The target is inositol-phosphate phosphatase from Nocardia, or possibly one domain of it.

Target sequence: MFGSAAFDLVCVADGRTDGCVILSNNPWDIAAGTVIVRESGGVVLDSDGSTHDIGSRHTIAGNGLTAKELVALVGLAQRESTQ

Starting minibinder: MRKILIILQDKNGKQISLPIGKPDKENLKRLKEALRIVKQDPNFPKENIKIAEFIIKKAEKKLEAQ

In silico complex, binder last:
């Protein structure tokens, strides 16, 4: 139960954390949390800024501004780690 | 200061949480140790480890500039 992606997304939805970057998209961990974040008025994006879906690589959640900032940060990290 | 979590997952759903909301020396020490452990585990995708490592290094540089 502890340390699950579902719990981390619930923490975003209820305001315990301002945002999270989950460097995965495992549907068994993420689908319910995505619904909960969106029902709370938050957004869930892929690391390229697209709307999160089953084909996404990563899961970025937060309010709209925070999520976009995290997308920009991950995008920078991806560019810097490519040769 | 915003509370941000970076989460790395392996193929089996095992995860490591990396809280980076407030960079300080003690938190950075814990984050670097977590990275060391994750780097030794072949089930964590290396490209994602590099992303987490970059973000932690950026937080470290911000602390050093203060």
């Amino acid at each position: 139960m502890f340390g699950s992606a579902a719990f981390d997304l619930v923490c975003v939805a209820d305001g315990r954390t301002d945002g999270c970057v989950i460097l995965s998209n495992n549907p068994w961990d993420i689908a319910a949390g995505t619904v909960i974040v969106r029902e709370s008025g938050g957004v869930v994006l892929d690391s390229d800024g697209s709307t999160h879906d089953i084909g996404s690589r990563h899961t970025i959640a937060g309010n709209g501004l925070t999520a976009k900032e995290l997308v920009a940060l991950v995008g920078l990290a991806q560019r810097e780690s490519t040769q | 200061m915003r509370k941000i979590l970076i989460i790395l997952q392996d193929k089996n759903g095992k995860q490591i949480s990396l809280p980076i909301g407030k960079p300080d020396k003690e938190n950075l020490k814990r984050l670097k140790e977590a990275l060391r452990i994750v780097k030794q585990d072949p089930n964590f995708p290396k490209e994602n480890i590099k992303i987490a490592e970059f973000i932690i290094k950026k937080a470290e540089k911000k602390l050093e500039a203060q």

Every structure and binding effect described here is a computational prediction, not a measurement.

How does N48I+K50Q affect the binder's affinity for the target?

Result: Predicted affinity falls sharply. In the binder's second helix, Asn48 hydrogen-bonds to target His58 and the backbone of target Leu23. Isoleucine still touches Leu23 but cannot make those bonds, while Gln50 meets target Ser81 as the lysine did. Binder Gln9 and Gln15 also lose contacts. The lost hydrogen bonds may matter, but neither mutation is tested alone. The starting design remains the parent, the best design so far, on which the next step builds.

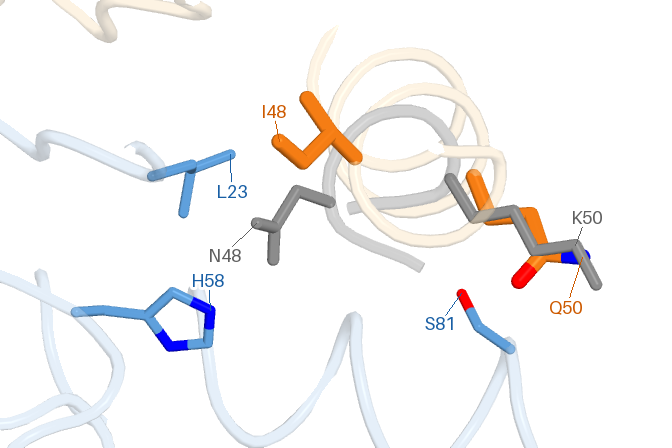
N48I+K50Q beside target Leu23, His58 and Ser81, with old side chains in gray, new ones in orange and target residues in blue. The close-ups each come from a single predicted structure, whose polar contacts are dashed; only those that persist from model to model count as bonds in the text.

Does N48Y impair binding?

Result: Yes, predicted binding is weaker. Tyrosine rests against target Leu23 but gives up the hydrogen bonds of Asn48, and binder Gln9 loses its bond to target Asn26. In this setting the ring apparently fails to repay those losses, and the parent stays.

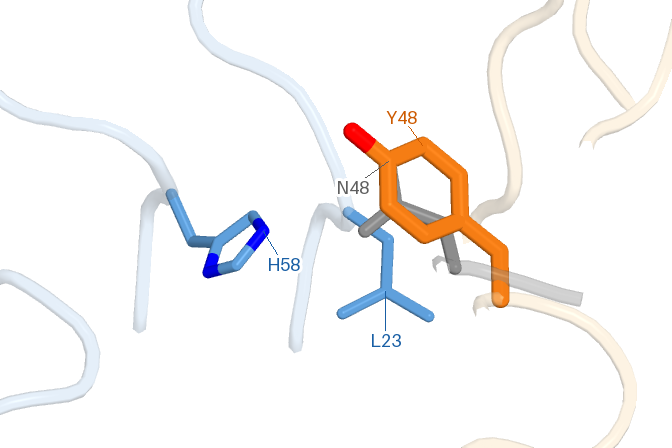
N48Y with target Leu23 and His58.

Does Q9E disrupt the binder's association with the target?

Result: No, modelled association is about the same. On the binder's first strand, Gln9 hydrogen-bonds to target Ser24, Asn26 and Asp29. Glutamate keeps only the Ser24 interactions and brings a negative charge close to Asp29. That looks unfavorable, so the contacts do not explain the tolerance. The mutation is not kept.

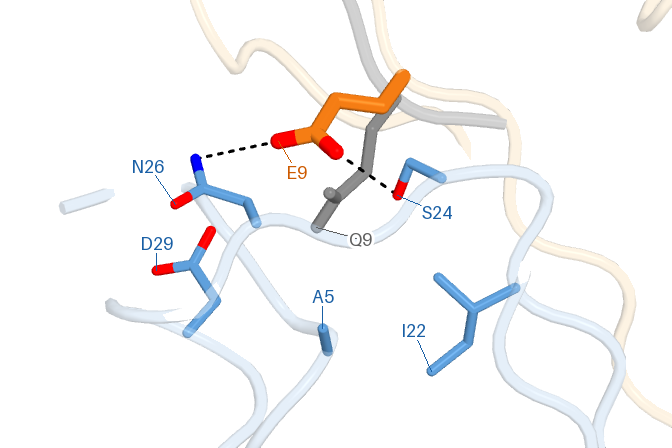
Q9E among target Ala5, Ile22, Ser24, Asn26 and Asp29.

What does R2N+I4H+K50Y+A52K do to affinity?

Result: Computed affinity drops steeply, and the variant cannot be placed reliably on the target. In the parent, Arg2 forms a salt bridge with target Glu69 and a hydrogen bond with Thr66, while binder Ile4 nestles against target Asp18, Gly19 and Leu70. Binder Lys50 touches target Ser81, and binder Ala52 only grazes target Leu23. Losing the charge and hydrophobic packing near the binder's N-terminus could be costly, but no single cause can be assigned. The set is dropped.

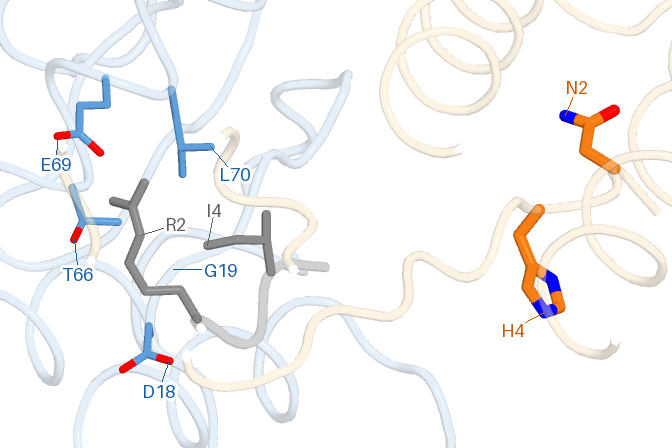
I4H and R2N, overlaid on the parent's pose, with target Asp18, Gly19, Thr66, Glu69 and Leu70.

Does I6L weaken binding to the target?

Result: No, it improves predicted binding. On the first strand, Ile6 contacts target Val21, whereas leucine reaches both Val21 and Leu23. Leucine branches farther from the backbone, which may fit this hydrophobic patch better. Elsewhere, binder Lys3 gains contact with target Thr17, and binder Leu8 loses touch with Leu23. This design becomes the parent.

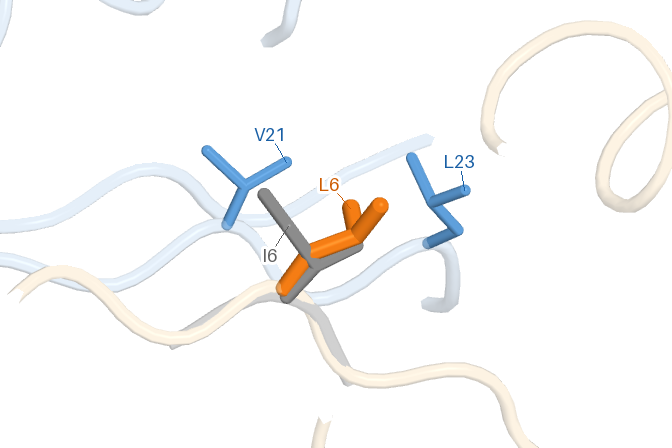
I6L with target Val21 and Leu23.

Does K3M+I4Q+Q15M+F54H disrupt association?

Result: Yes, predicted association suffers badly. Gln4 only brushes the target patch that Ile4 filled, and Met3 lacks the lysine's backbone bond to target Gly19. On the second strand, Met15 loses the hydrogen bonds from Gln15 to target Asp8 and the Ala5 backbone. In the second helix, His54 touches target Ser81 instead of Leu76. Making hydrophobic positions polar while removing a polar contact plausibly adds up, and the parent is unchanged.

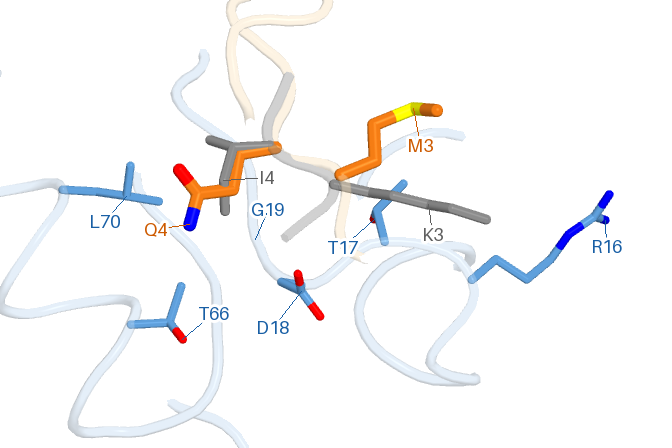
K3M and I4Q near target Arg16, Thr17, Asp18, Gly19, Thr66 and Leu70.

What effect does K58H have on affinity?

Result: There is no discernible change in predicted affinity. Lysine and histidine at this second-helix position both lie against target Leu73, which suggests that the contact depends more on side-chain surface than on a full positive charge. The parent keeps Lys58.

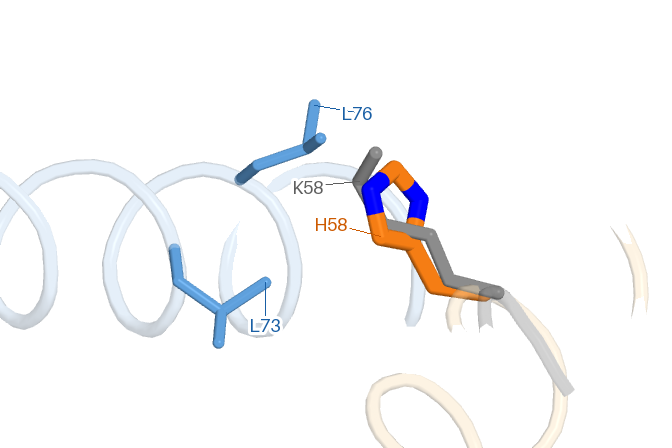
K58H with target Leu73 and Leu76.

Is binding impaired by M1S+I4A+I51D+I55V?

Result: Yes, modelled binding is much weaker. Position 1 hardly engages the target before or after, but Ala4 retains only target Leu70 from the isoleucine's patch. In the second helix, Ile51 had touched target Leu23, Ala77 and Gln78. Aspartate leaves Ala77 and Gln78, bonds to target His58 and Arg79, and sits near the like-charged Glu80. Binder position 55 shifts from target Leu73 to Val74 and Leu76, and binder Phe54 loses Ala77 and Glu80. The new polar contacts seem not to offset the disturbed packing, and nothing carries forward.

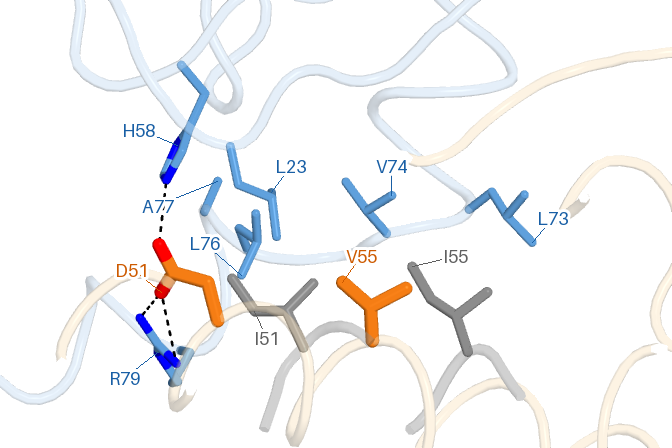
I51D and I55V with target Leu23, His58, Leu73, Val74, Leu76, Ala77 and Arg79.

Does K3N interfere with association?

Result: No, computed association is essentially unaffected. On the first strand, asparagine keeps the lysine's contacts with target Thr17 and Asp18, gains a hydrogen bond to the Arg16 backbone and loses the backbone bond to Gly19. Binder Glu47 also loses its salt bridge to target Arg57. Gains and losses may cancel, and the parent stays.

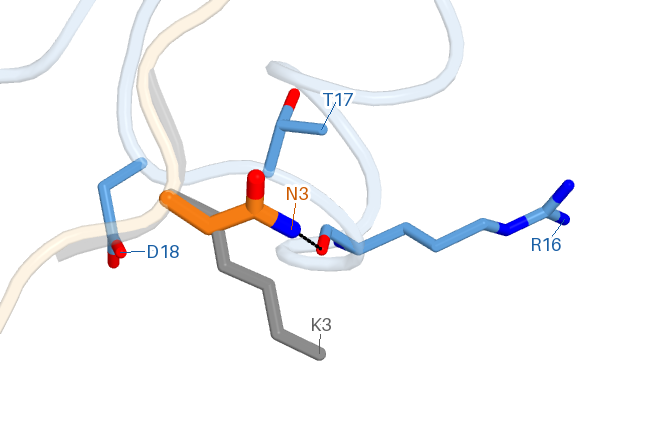
K3N with target Arg16, Thr17 and Asp18.

How does affinity respond to K3N+Q15I+K58R+E64A?

Result: Predicted affinity decreases. Asn3 behaves as it did alone, Arg58 still meets target Leu73, and position 64 has no lasting target contact either way. Ile15 lies against target Gly3 and Ser4 but cannot reproduce the glutamine's bonds to Ala5 and Asp8. Leaving Asp8 without that polar partner is a plausible cause, though Q15I is not isolated. These mutations are set aside.

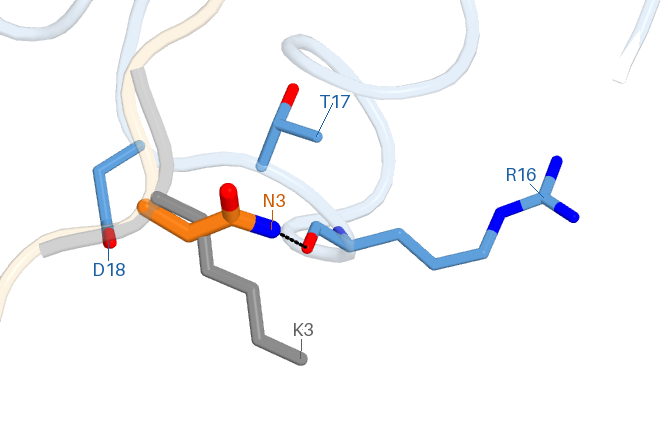
K3N, from the combined variant, with target Arg16, Thr17 and Asp18.

Does L6W impair binding to the target?

Result: Yes, predicted binding is severely impaired. Tryptophan keeps target Val21 but trades Leu23 for Leu73 and Val74, and binder Lys3 loses contact with target Thr17. The ring is probably too bulky for a site that accommodates isoleucine and leucine, so reaching new residues need not mean a better fit. Leu6 stays.

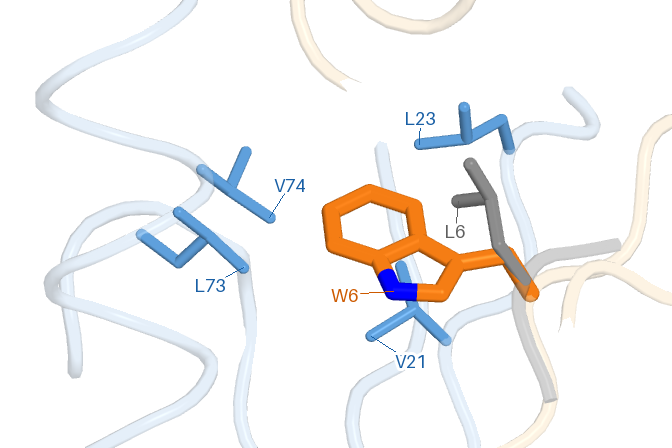
L6W among target Val21, Leu23, Leu73 and Val74.

Is association disrupted by F54Y?

Result: No, modelled association holds about steady. Both rings lie across target Leu76, Ala77 and Glu80. The added hydroxyl finds no new partner, so the shared aromatic ring probably does the work. The parent retains Phe54.

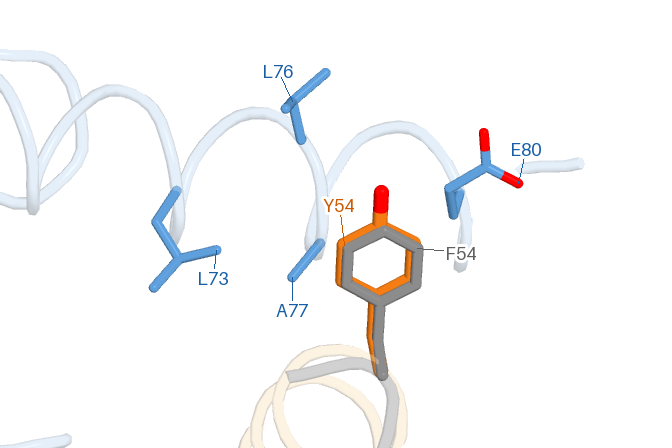
F54Y with target Leu73, Leu76, Ala77 and Glu80.

What does N48Y+K50R do to the binder's affinity?

Result: Predicted affinity increases. Tyr48 touches target Leu23 and Ser24 and hydrogen-bonds to the Ser24 backbone, where Asn48 bonded to that of Leu23. Arg50 adds a bond to the backbone of target Ser81. Binder Leu8 regains Leu23, binder Gln9 pairs with its backbone, and binder Glu47 bonds to target His58.

N48Y alone was unfavorable earlier, but this parent carries Leu6, and its Asn48 has no His58 bond to lose. Either that background or Arg50 could explain the reversal. Both mutations enter the new parent.

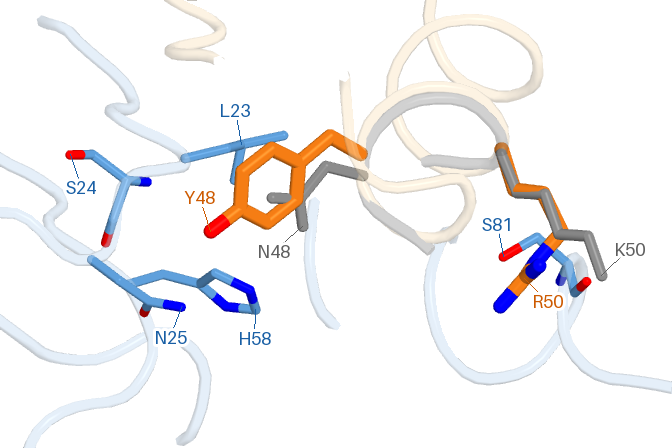
N48Y+K50R with target Leu23, Ser24, Asn25, His58 and Ser81.

Does I4T+F54M weaken binding?

Result: Yes, computed binding is far weaker. Threonine, smaller and more polar than Ile4, keeps target Gly19 and Leu70 but loses Asp18. Met54 keeps target Ala77 and Glu80 but loses Leu76, and binder Ile51 slips off Ala77. Thinner packing at either site could be responsible. The parent stands.

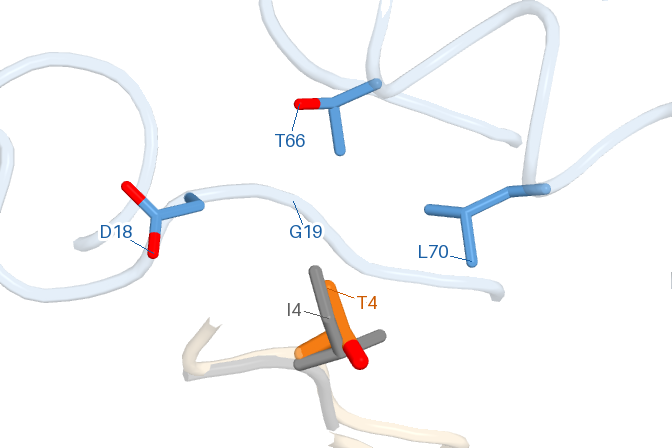
I4T with target Asp18, Gly19, Thr66 and Leu70.

Does K3N disrupt association in the current parent?

Result: No, predicted association is again little changed. Asparagine gains contact with target Thr17 and bonds to the Arg16 backbone, while the backbone bond to Gly19 disappears. This looks like another even trade, and it is not adopted.

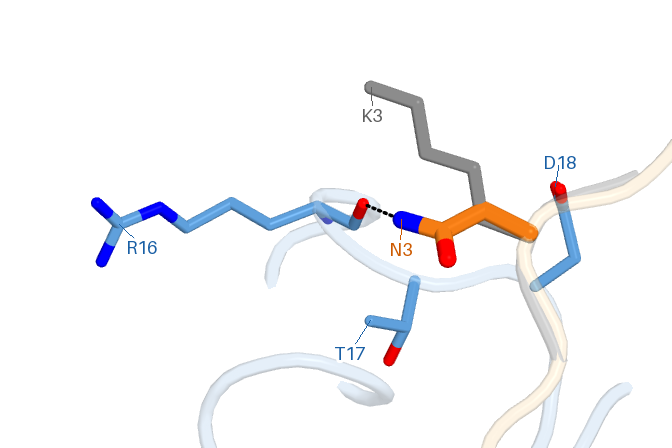
K3N in this background, with target Arg16, Thr17 and Asp18.

What is the effect of K3N+Q9E+S17R+K61R on affinity?

Result: Computed affinity rises. On the second strand, Ser17 scarcely reached target Asp8, but arginine forms a salt bridge with it. Binder Gln15 gives up its bonds to target Asp8 and Ala5 and bonds to Ser4 instead. Asn3 repeats its earlier contacts, Glu9 preserves the glutamine's hold on target Leu23 and Ser24, and position 61 has no stable target contact.

K3N and Q9E were each about neutral alone, so the salt bridge is an attractive explanation, though S17R is never tested by itself. All four mutations are kept.

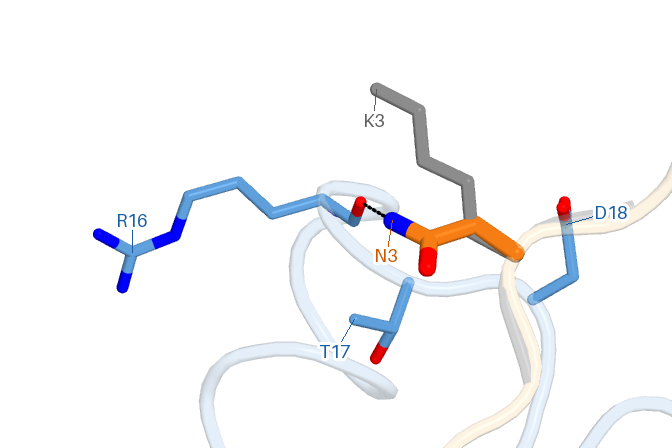
K3N, as part of this combination, with target Arg16, Thr17 and Asp18.

The best design overall carries K3N+I6L+Q9E+S17R+N48Y+K50R+K61R. It is predicted to bind far better than the starting design, and its interface is modelled with confidence.

Final sequence: MRNILLILEDKNGKQIRLPIGKPDKENLKRLKEALRIVKQDPNFPKEYIRIAEFIIKKAERKLEAQ

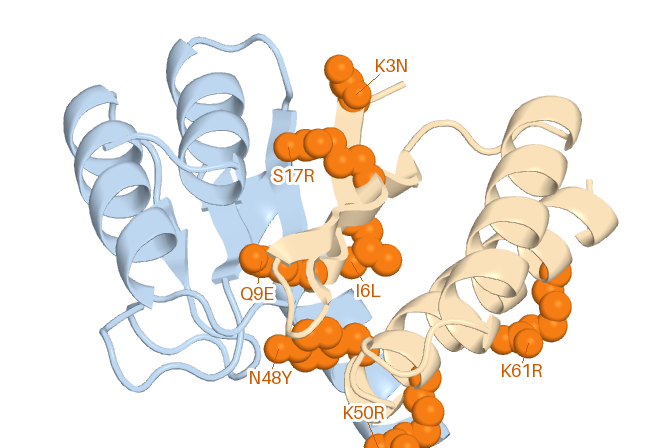
The final complex, with the target in pale blue, the binder in pale orange and side chains that differ from the start as orange spheres.

The predictions favor a binder whose first strand pairs, backbone to backbone, with the target from Asp18 to Leu23. Medium-sized aliphatic side chains suit this strand. At binder position 6, leucine beats isoleucine and tryptophan does far worse. Ile4 looks worth preserving against target Leu70, since every variant replacing it fares much worse, although always alongside other mutations. Position 3 accepts lysine or asparagine, and position 9 glutamine or glutamate.

Along the target helix from Leu73 to Glu80, the favored designs keep binder Ile51 and Ile55, with phenylalanine or tyrosine equally acceptable at 54. Around this core, they offer target Asp8 a polar or positive partner, binder Gln15 or Arg17, and combine binder Tyr48 with Arg50 near target Ser24 and Ser81. The predictions argue against crowding position 6 and, less directly, against replacing Asn48 without compensating hydrogen bonds or putting small or polar side chains where the binder's hydrophobic residues meet the target.